The target is the 23S rRNA-specific endonuclease VapC20: MNTKRLLLDTVFIQALLNRRDQYHFQSRAAFPMVREALEVWVTQAVLTEVGNALSGIDRSAAVQFIEQCYQTVNVRVVSVDRALLMRALRLYGSRQDKTWGLTDCISFAVMQEQGLLEALTADEHFVQAGYRALLLNP

The starting nanobody, numbered sequentially along its chain: QVQLVESGGGLVQAGGSLRLSCAASGIIFSKSYMAWYRQDPGKQRALVARIDTYGSTDYDDSVKGRFTISRDNAKNTVHLQMNSLKPEDTAVYYCNAFSFEEFGDYWGQGTQVTVSS

Computed backbone of the complex, before any changes:
């Protein structure tokens, strides 16, 4: 059914837009989930990382994807305001036993606040944080 | 409803040529990346050639200089001109449309290309 509430991670979007990515085919196969989900959440931190990562690969695809996120009714782009960033920094700094990036911690803070359990990613950091990584375990 | 209909596949001798065509409907063609993928038995589909919304192209290294992708936005068609064909080019070829307007990824049913020695 269409009850899924998903977070998009940088790994999924990079794989979707870069034909040389090891997860390219899997990301393309999973892409309809974005259109079909009840809610799709993505942070501005993730979108910024996508823009940076695709600068030399496919700059036009990054622009089109990011703009479409703001124009798609089931997609919610989360601004990284000071309160969210400080919460993510607290998590980032407290987990010295992990290699989680700050962008991941921002996503984890959003997922906790919004009760999200699943992310479109192949990043094992999401599994370590207690979430389902849909490109690893669909 | 989106439809991608391939044509132009078939049997050809090594050194020969084929021209694949794909007619698209139900999408905003000018806002779609168009591509040809191939699939070998037991393997994942692999990109052969891609053409973006501005006409810029990207090719797999194995086909550079032999294959040419082109698009006609007025007719909503994409083509793959396949020259100097080799037996290793034998595969099922799929037309693909990646639509940014709808976050859509669409596939044709495939067309067989067979290159004999």
């Amino acid at each position: 059914m269409n009850t899924k509430r998903l977070l998009l991670d940088t790994v999924f979007i990079q794989a979707l837009l870069n034909r040389r990515d090891q997860y390219h085919f899997q990301s393309r196969a999973a892409f309809p989930m974005v259109r079909e989900a009840l809610e799709v959440w993505v942070t501005q931190a993730v979108l910024t990382e996508v823009g940076n990562a695709l600068s030399g690969i496919d700059r036009s695809a990054a622009v089109q994807f990011i703009e479409q996120c703001y124009q798609t009714v089931n997609v919610r782009v989360v601004s990284v305001d000071r309160a969210l960033l400080m919460r993510a920094l607290r998590l980032y700094g407290s987990r010295q036993d992990k290699t989680w990036g700050l962008t991941d911690c921002i996503s984890f803070a959003v997922m906790q606040e919004q009760g999200l359990l699943e992310a479109l990613t192949a990043d094992e950091h999401f599994v370590q944080a207690g979430y389902r990584a849909l490109l690893l375990n669909p | 409803q989106v439809q991608l209909v391939e044509s132009g596949g078939g049997l050809v001798q090594a050194g020969g040529s084929l021209r694949l065509s794909c007619a698209a409907s139900g999408i905003i063609f000018s806002k779609s990346y168009m591509a040809w993928y191939r699939q070998d038995p037991g393997k994942q589909r692999a990109l052969v050639a891609r053409i973006d919304t501005y006409g810029s192209t990207d090719y797999d290294d194995s086909v550079k200089g032999r294959f040419t992708i082109s698009r006609d936005n007025a007719k909503n068609t994409v083509h793959l001109q396949m020259n100097s064909l080799k037996p290793e080019d034998t595969a099922v070829y799929y037309c693909n449309a990646f639509s940014f307007e709808e976050f859509g990824d669409y596939w044709g049913q495939g067309t067989q290309v067979t290159v004999s020695s």

All structures and outcomes here were computed, not measured.

## Positions 50 and 98

Compared with the starting design, the R50->F/F98->Y variant was predicted to bind far more weakly. The binder's R50, in CDR2, had formed a salt bridge with target D58, while F98, in CDR3, lay against target L16, L17, R28 and F31. The variant had no reliable pose, and either the lost charge or a hydroxyl in that greasy patch could have been responsible.

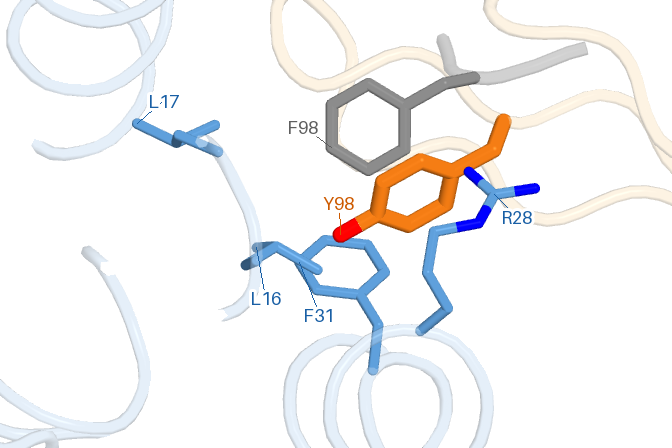
F98->Y beside L16, L17, R28 and F31, with the old side chain gray, the new one orange and target residues blue. Each close-up shows one of several predicted models, with close polar atoms joined by dashes; the text counts only contacts that most of the models share.

## Positions 101 and 103

When E101->R/F103->L was introduced into CDR3, predicted binding declined sharply. E101 had hydrogen-bonded to target Q68 through its backbone, and F103 had covered target F31, V34, F65, Q68, C69 and T72. No convincing complex emerged. Leucine may have been too small for that surface, though the charge reversal could also have mattered.

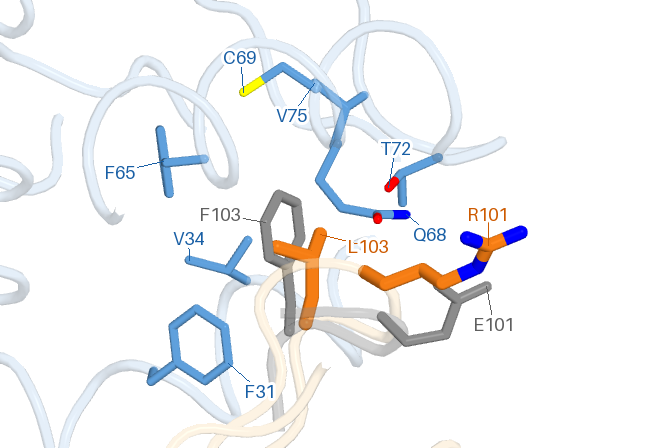
F103->L and E101->R near target F31, V34, F65 and Q68.

## Positions 59 and 105

Carrying Y59->K/D105->Q, the binder was expected to attach much less firmly. The backbone of Y59, in CDR2, had hydrogen-bonded to target R19, and CDR3's D105 had paired with target R28. Neutral glutamine cannot keep that salt bridge, a plausible cost, though the pose was too uncertain to tell.

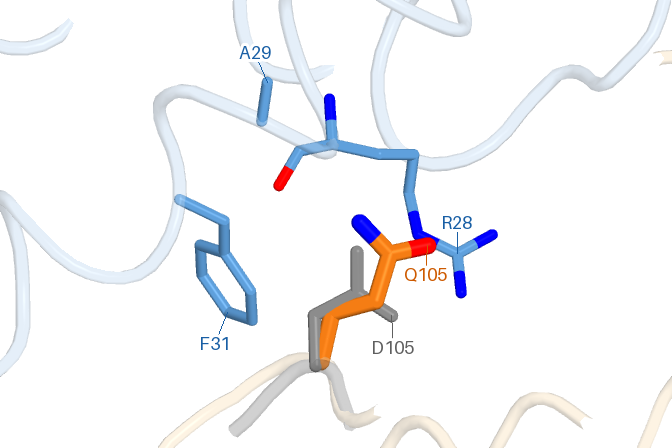
D105->Q near target R28, A29 and F31, laid onto the earlier design's pose.

## Positions 33 and 100

Bearing Y33->V/F100->S, the binder was predicted to hold the target far less strongly. Y33, in CDR1, had touched target D58 and A61, hydrogen-bonding to the former and to the latter's backbone. F100, in CDR3, had rested on target L17, A61, Q64 and F65. Removing both rings probably left too little to fill these sites, and the binder could not be placed reliably.

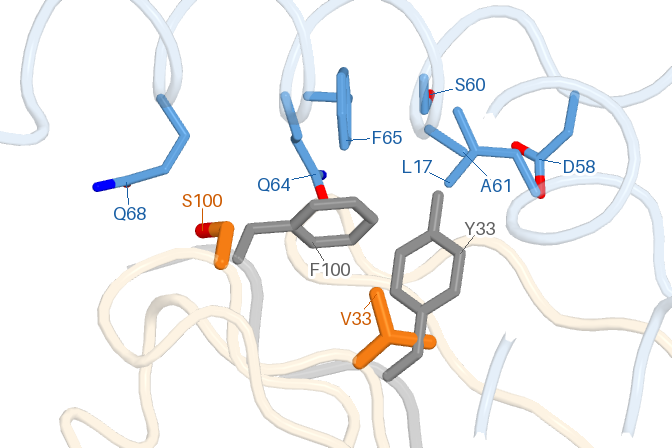
F100->S and Y33->V with target L17, D58, A61, Q64 and F65.

## Positions 98 and 103

Swapped into the starting design, F98->L/F103->L impaired predicted binding. The two phenylalanines had flanked target F31. Leucine kept their hydrophobic character, but the variant found no settled pose, suggesting that at least one position needed a ring's size or flat face.

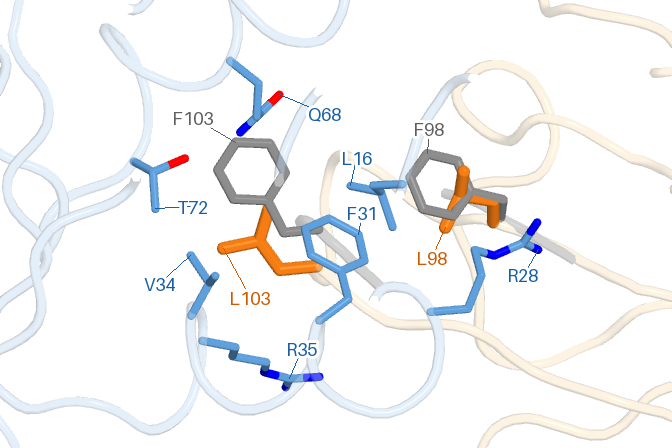
F103->L and F98->L around target L16, R28, F31 and V34.

## Position 33

Against the starting design, still the current lead, Y33->N was computed to bind more weakly. Asparagine can form hydrogen bonds, but it may have been too short to replace tyrosine's contacts with target D58 and A61. Its own contacts remained unresolved.

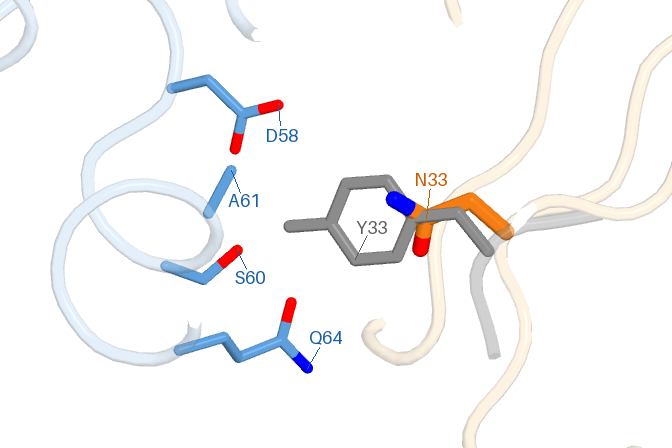
Y33->N near target D58, S60, A61 and Q64.

## Positions 100 and 103

With F100->W/F103->W introduced, predicted binding improved, and this variant became the current lead. W100 kept target L17, Q64 and F65, left A61, and reached L16 and F31. W103 retained most of the old footprint, added target R35 and hydrogen-bonded to T72. The larger rings seemed to suit this broad hydrophobic surface, though neither swap could be credited alone.

Elsewhere, binder T53 gained a hydrogen bond to target Q64. Binder D58 and Y59 lost their contacts with target R19, and Y106 lost its hydrogen bond to target R35.

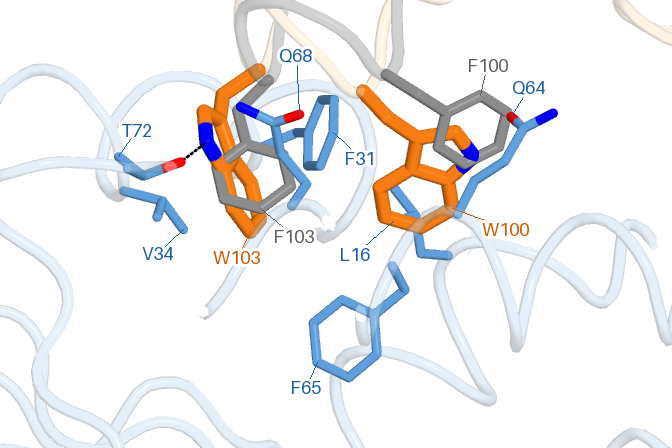
F103->W and F100->W among target L16, F31, V34, Q64, F65 and T72.

## Position 99

Carrying S99->Y, the current lead was expected to attach far less firmly. This CDR3 serine had only grazed target F31, so its contacts did not explain the drop. The variant had no dependable pose; perhaps the bulky ring disturbed the loop between F98 and W100.

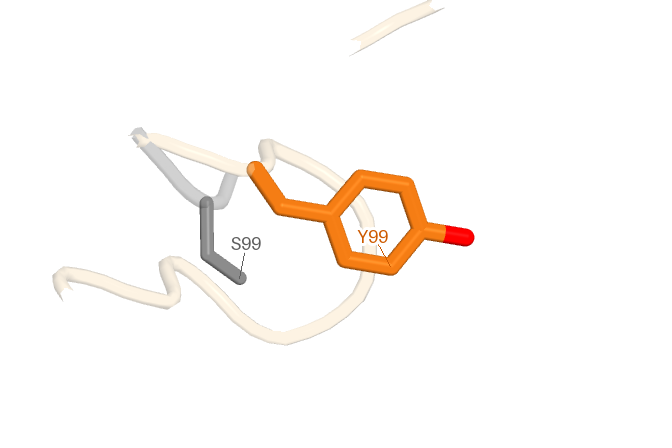
S99->Y, with no target residue close enough to be drawn.

## Positions 52 and 103

Bearing D52->P/W103->Y, the binder had much weaker predicted binding and no clear position on the target. D52, in CDR2, had merely brushed target S60, but proline could have strained the backbone. Tyrosine, meanwhile, offered a smaller, more polar ring where W103 had spanned target F31, V34 and F65.

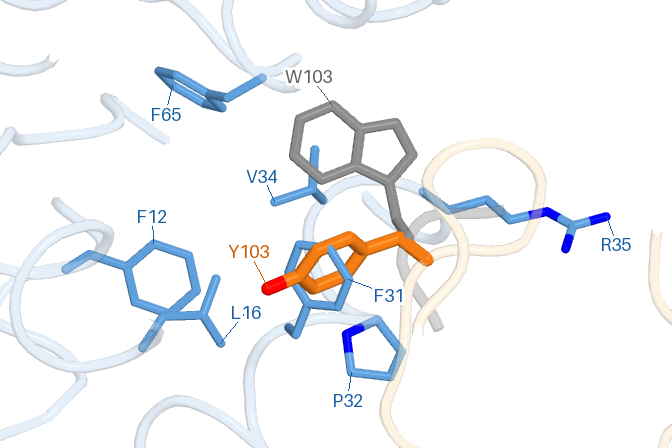
W103->Y near target F31, V34, R35 and F65, laid onto the earlier design's pose.

## Position 33 again

Swapped into the current lead, Y33->R boosted predicted binding and was carried forward. In the tryptophan-bearing design, Y33 had been leaning on target Q64. Arginine instead made a salt bridge with target D58 and a hydrogen bond to S60, so length combined with positive charge appeared to suit this spot. The gain came even though binder Q44 lost touch with target F25, and W100 with L16 and F31.

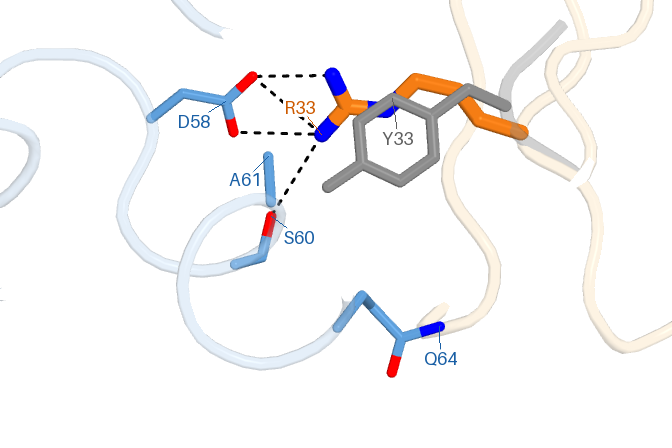
Y33->R with target D58, S60, A61 and Q64.

## Position 98

Relative to the current lead, the F98->Y variant was predicted to bind far more weakly. F98 had nestled against target L16, R28 and F31, whereas tyrosine kept only R28. W100 regained target F31, but that did not compensate. The swap added only a hydroxyl, suggesting that this site had little room or no partner for a polar tip.

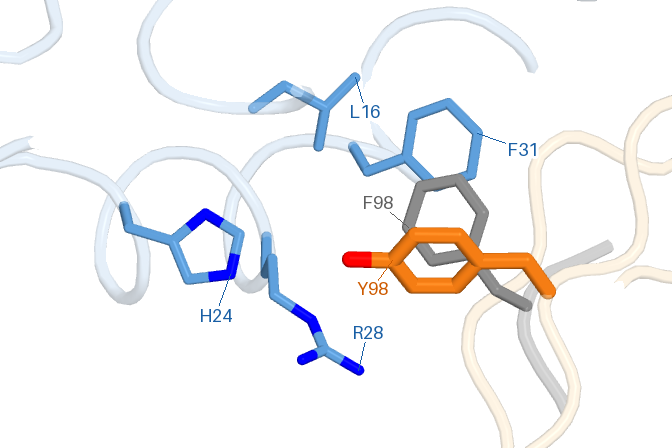
F98->Y beside target L16, H24, R28 and F31.

## Positions 98 and 99

When F98->I/S99->G was introduced, computed binding fell steeply, and the pose was uncertain. Branched isoleucine may have fitted poorly where the flat ring had met target L16, R28 and F31. Glycine gave up little contact but could have loosened CDR3.

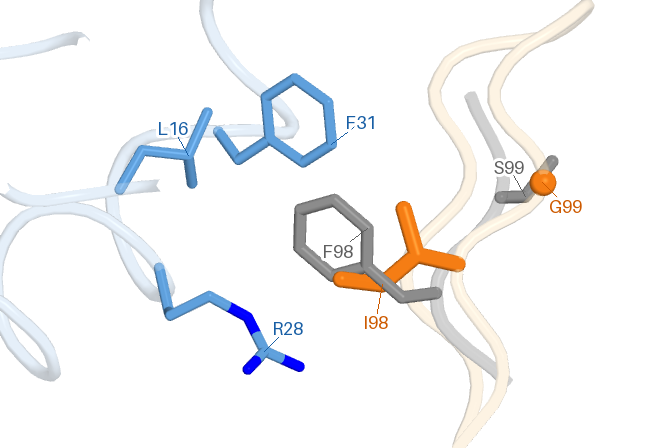
F98->I and S99->G near target L16, R28 and F31.

## Positions 33 and 103

Carrying R33->P/W103->Y, the binder was expected to attach much less firmly. Proline could offer neither R33's salt bridge to target D58 nor its hydrogen bond to S60, and tyrosine shrank the ring that had reached from target F31 to T72. No trustworthy complex was available to separate these effects.

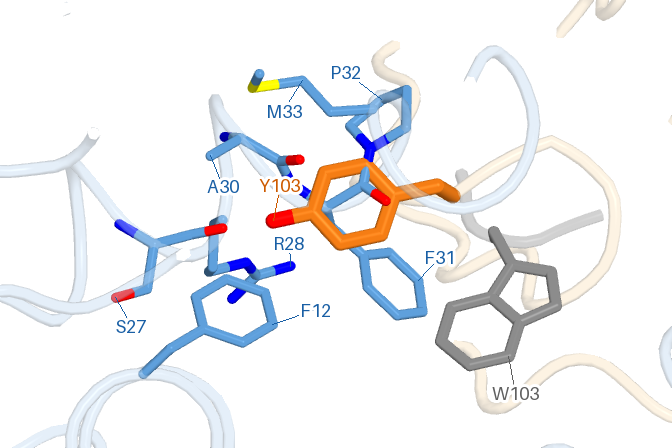
W103->Y near target F12, R28, F31 and P32, laid onto the earlier design's pose.

## Positions 102 and 105

Bearing E102->I/D105->S, the binder was predicted to bind far less strongly, with its placement in doubt. E102, in CDR3, had only skimmed target R35, while D105 had formed a salt bridge with R28. Removing both negative charges probably left the loop poorly matched to these arginines.

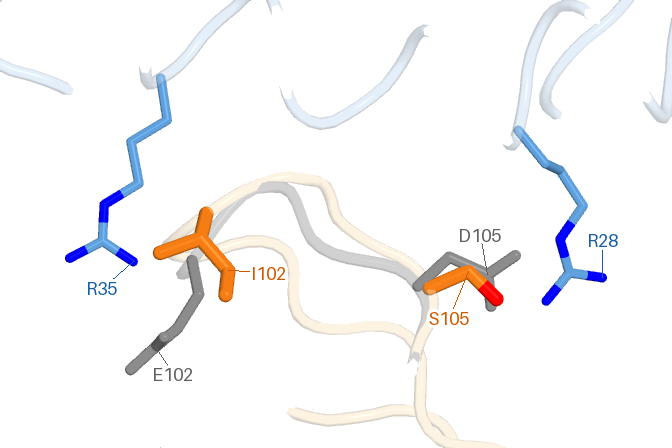
D105->S and E102->I near target R28 and R35, laid onto the earlier design's pose.

## Positions 58 and 96

Swapped into the current lead, D58->E/N96->D boosted predicted binding, and both swaps were kept. The binder's D58, in CDR2, had no stable contact at this point, but the longer glutamate reached target R19 to form a salt bridge. At the base of CDR3, D96 turned asparagine's hydrogen bond with target R28 into a salt bridge, and D105 also settled against R28. Either charge pair, or both, could have supplied the gain.

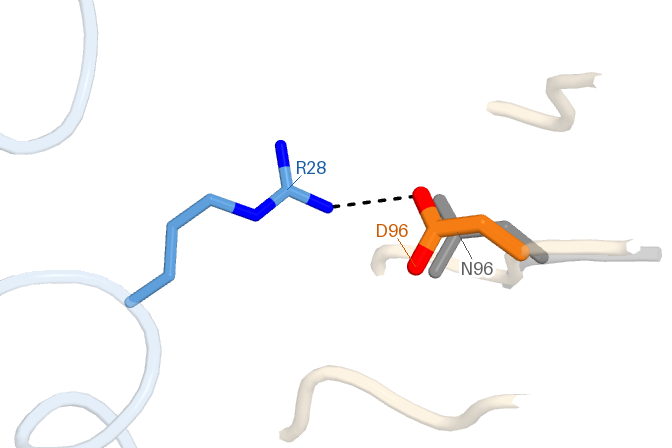
N96->D beside target R28.

## Positions 96 and 99

Against the current lead, D96->Q/S99->D was predicted to bind far more weakly and gave no credible pose. Glutamine removed the charge that had paired with target R28. Yet neutral asparagine had served there earlier, so glutamine's extra length, or the new charge at position 99 near target F31, may also have hurt.

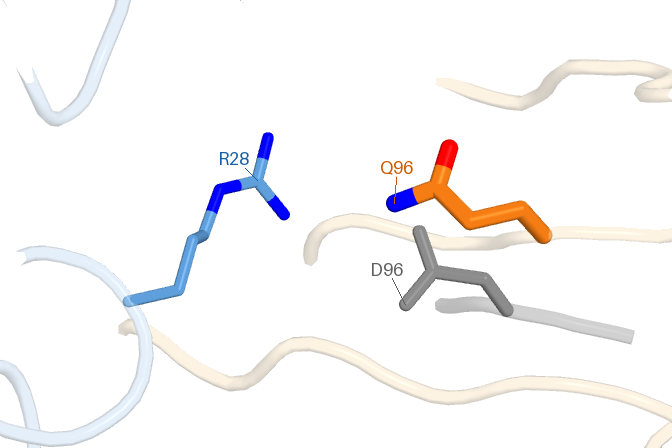
D96->Q beside target R28.

## What VapC20 wants

The best design combined Y33->R/D58->E/N96->D/F100->W/F103->W. It had a confidently modelled interface and was predicted to bind far better than the start.

Its sequence: QVQLVESGGGLVQAGGSLRLSCAASGIIFSKSRMAWYRQDPGKQRALVARIDTYGSTEYDDSVKGRFTISRDNAKNTVHLQMNSLKPEDTAVYYCDAFSWEEWGDYWGQGTQVTVSS

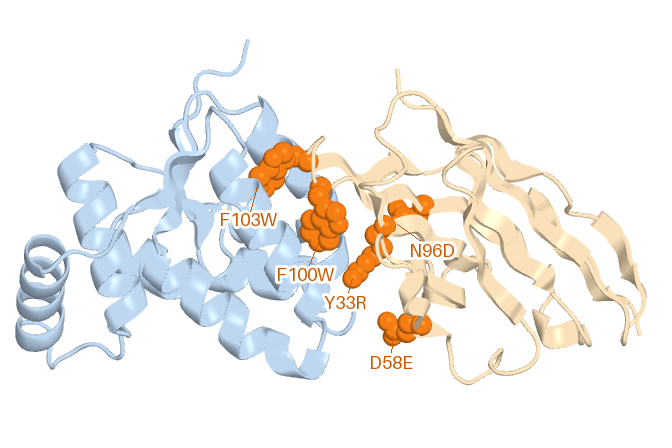
The whole final complex, with the target pale blue, the binder pale orange and side chains that differ from the start as orange spheres.

The predictions favored an aromatic CDR3 spread over the target's hydrophobic helical surface. That meant phenylalanine at binder position 98 against target L16, R28 and F31, tryptophan at 100 against L17, A61, Q64 and F65, and tryptophan at 103 across F31, V34 and F65, with a hydrogen bond to T72.

Around that core, they favored complementary charges: binder R33 and R50 for target D58, binder E58 for target R19, and binder D96 and D105 for target R28. Reach seemed to matter too, especially at 33.

The clearest swaps to avoid, each predicted to weaken binding on its own, were tyrosine at 98 or 99 and asparagine at 33. Variants that shrank the CDR3 aromatics, introduced proline or removed a salt bridge also fared poorly, though those swaps always came with a second change.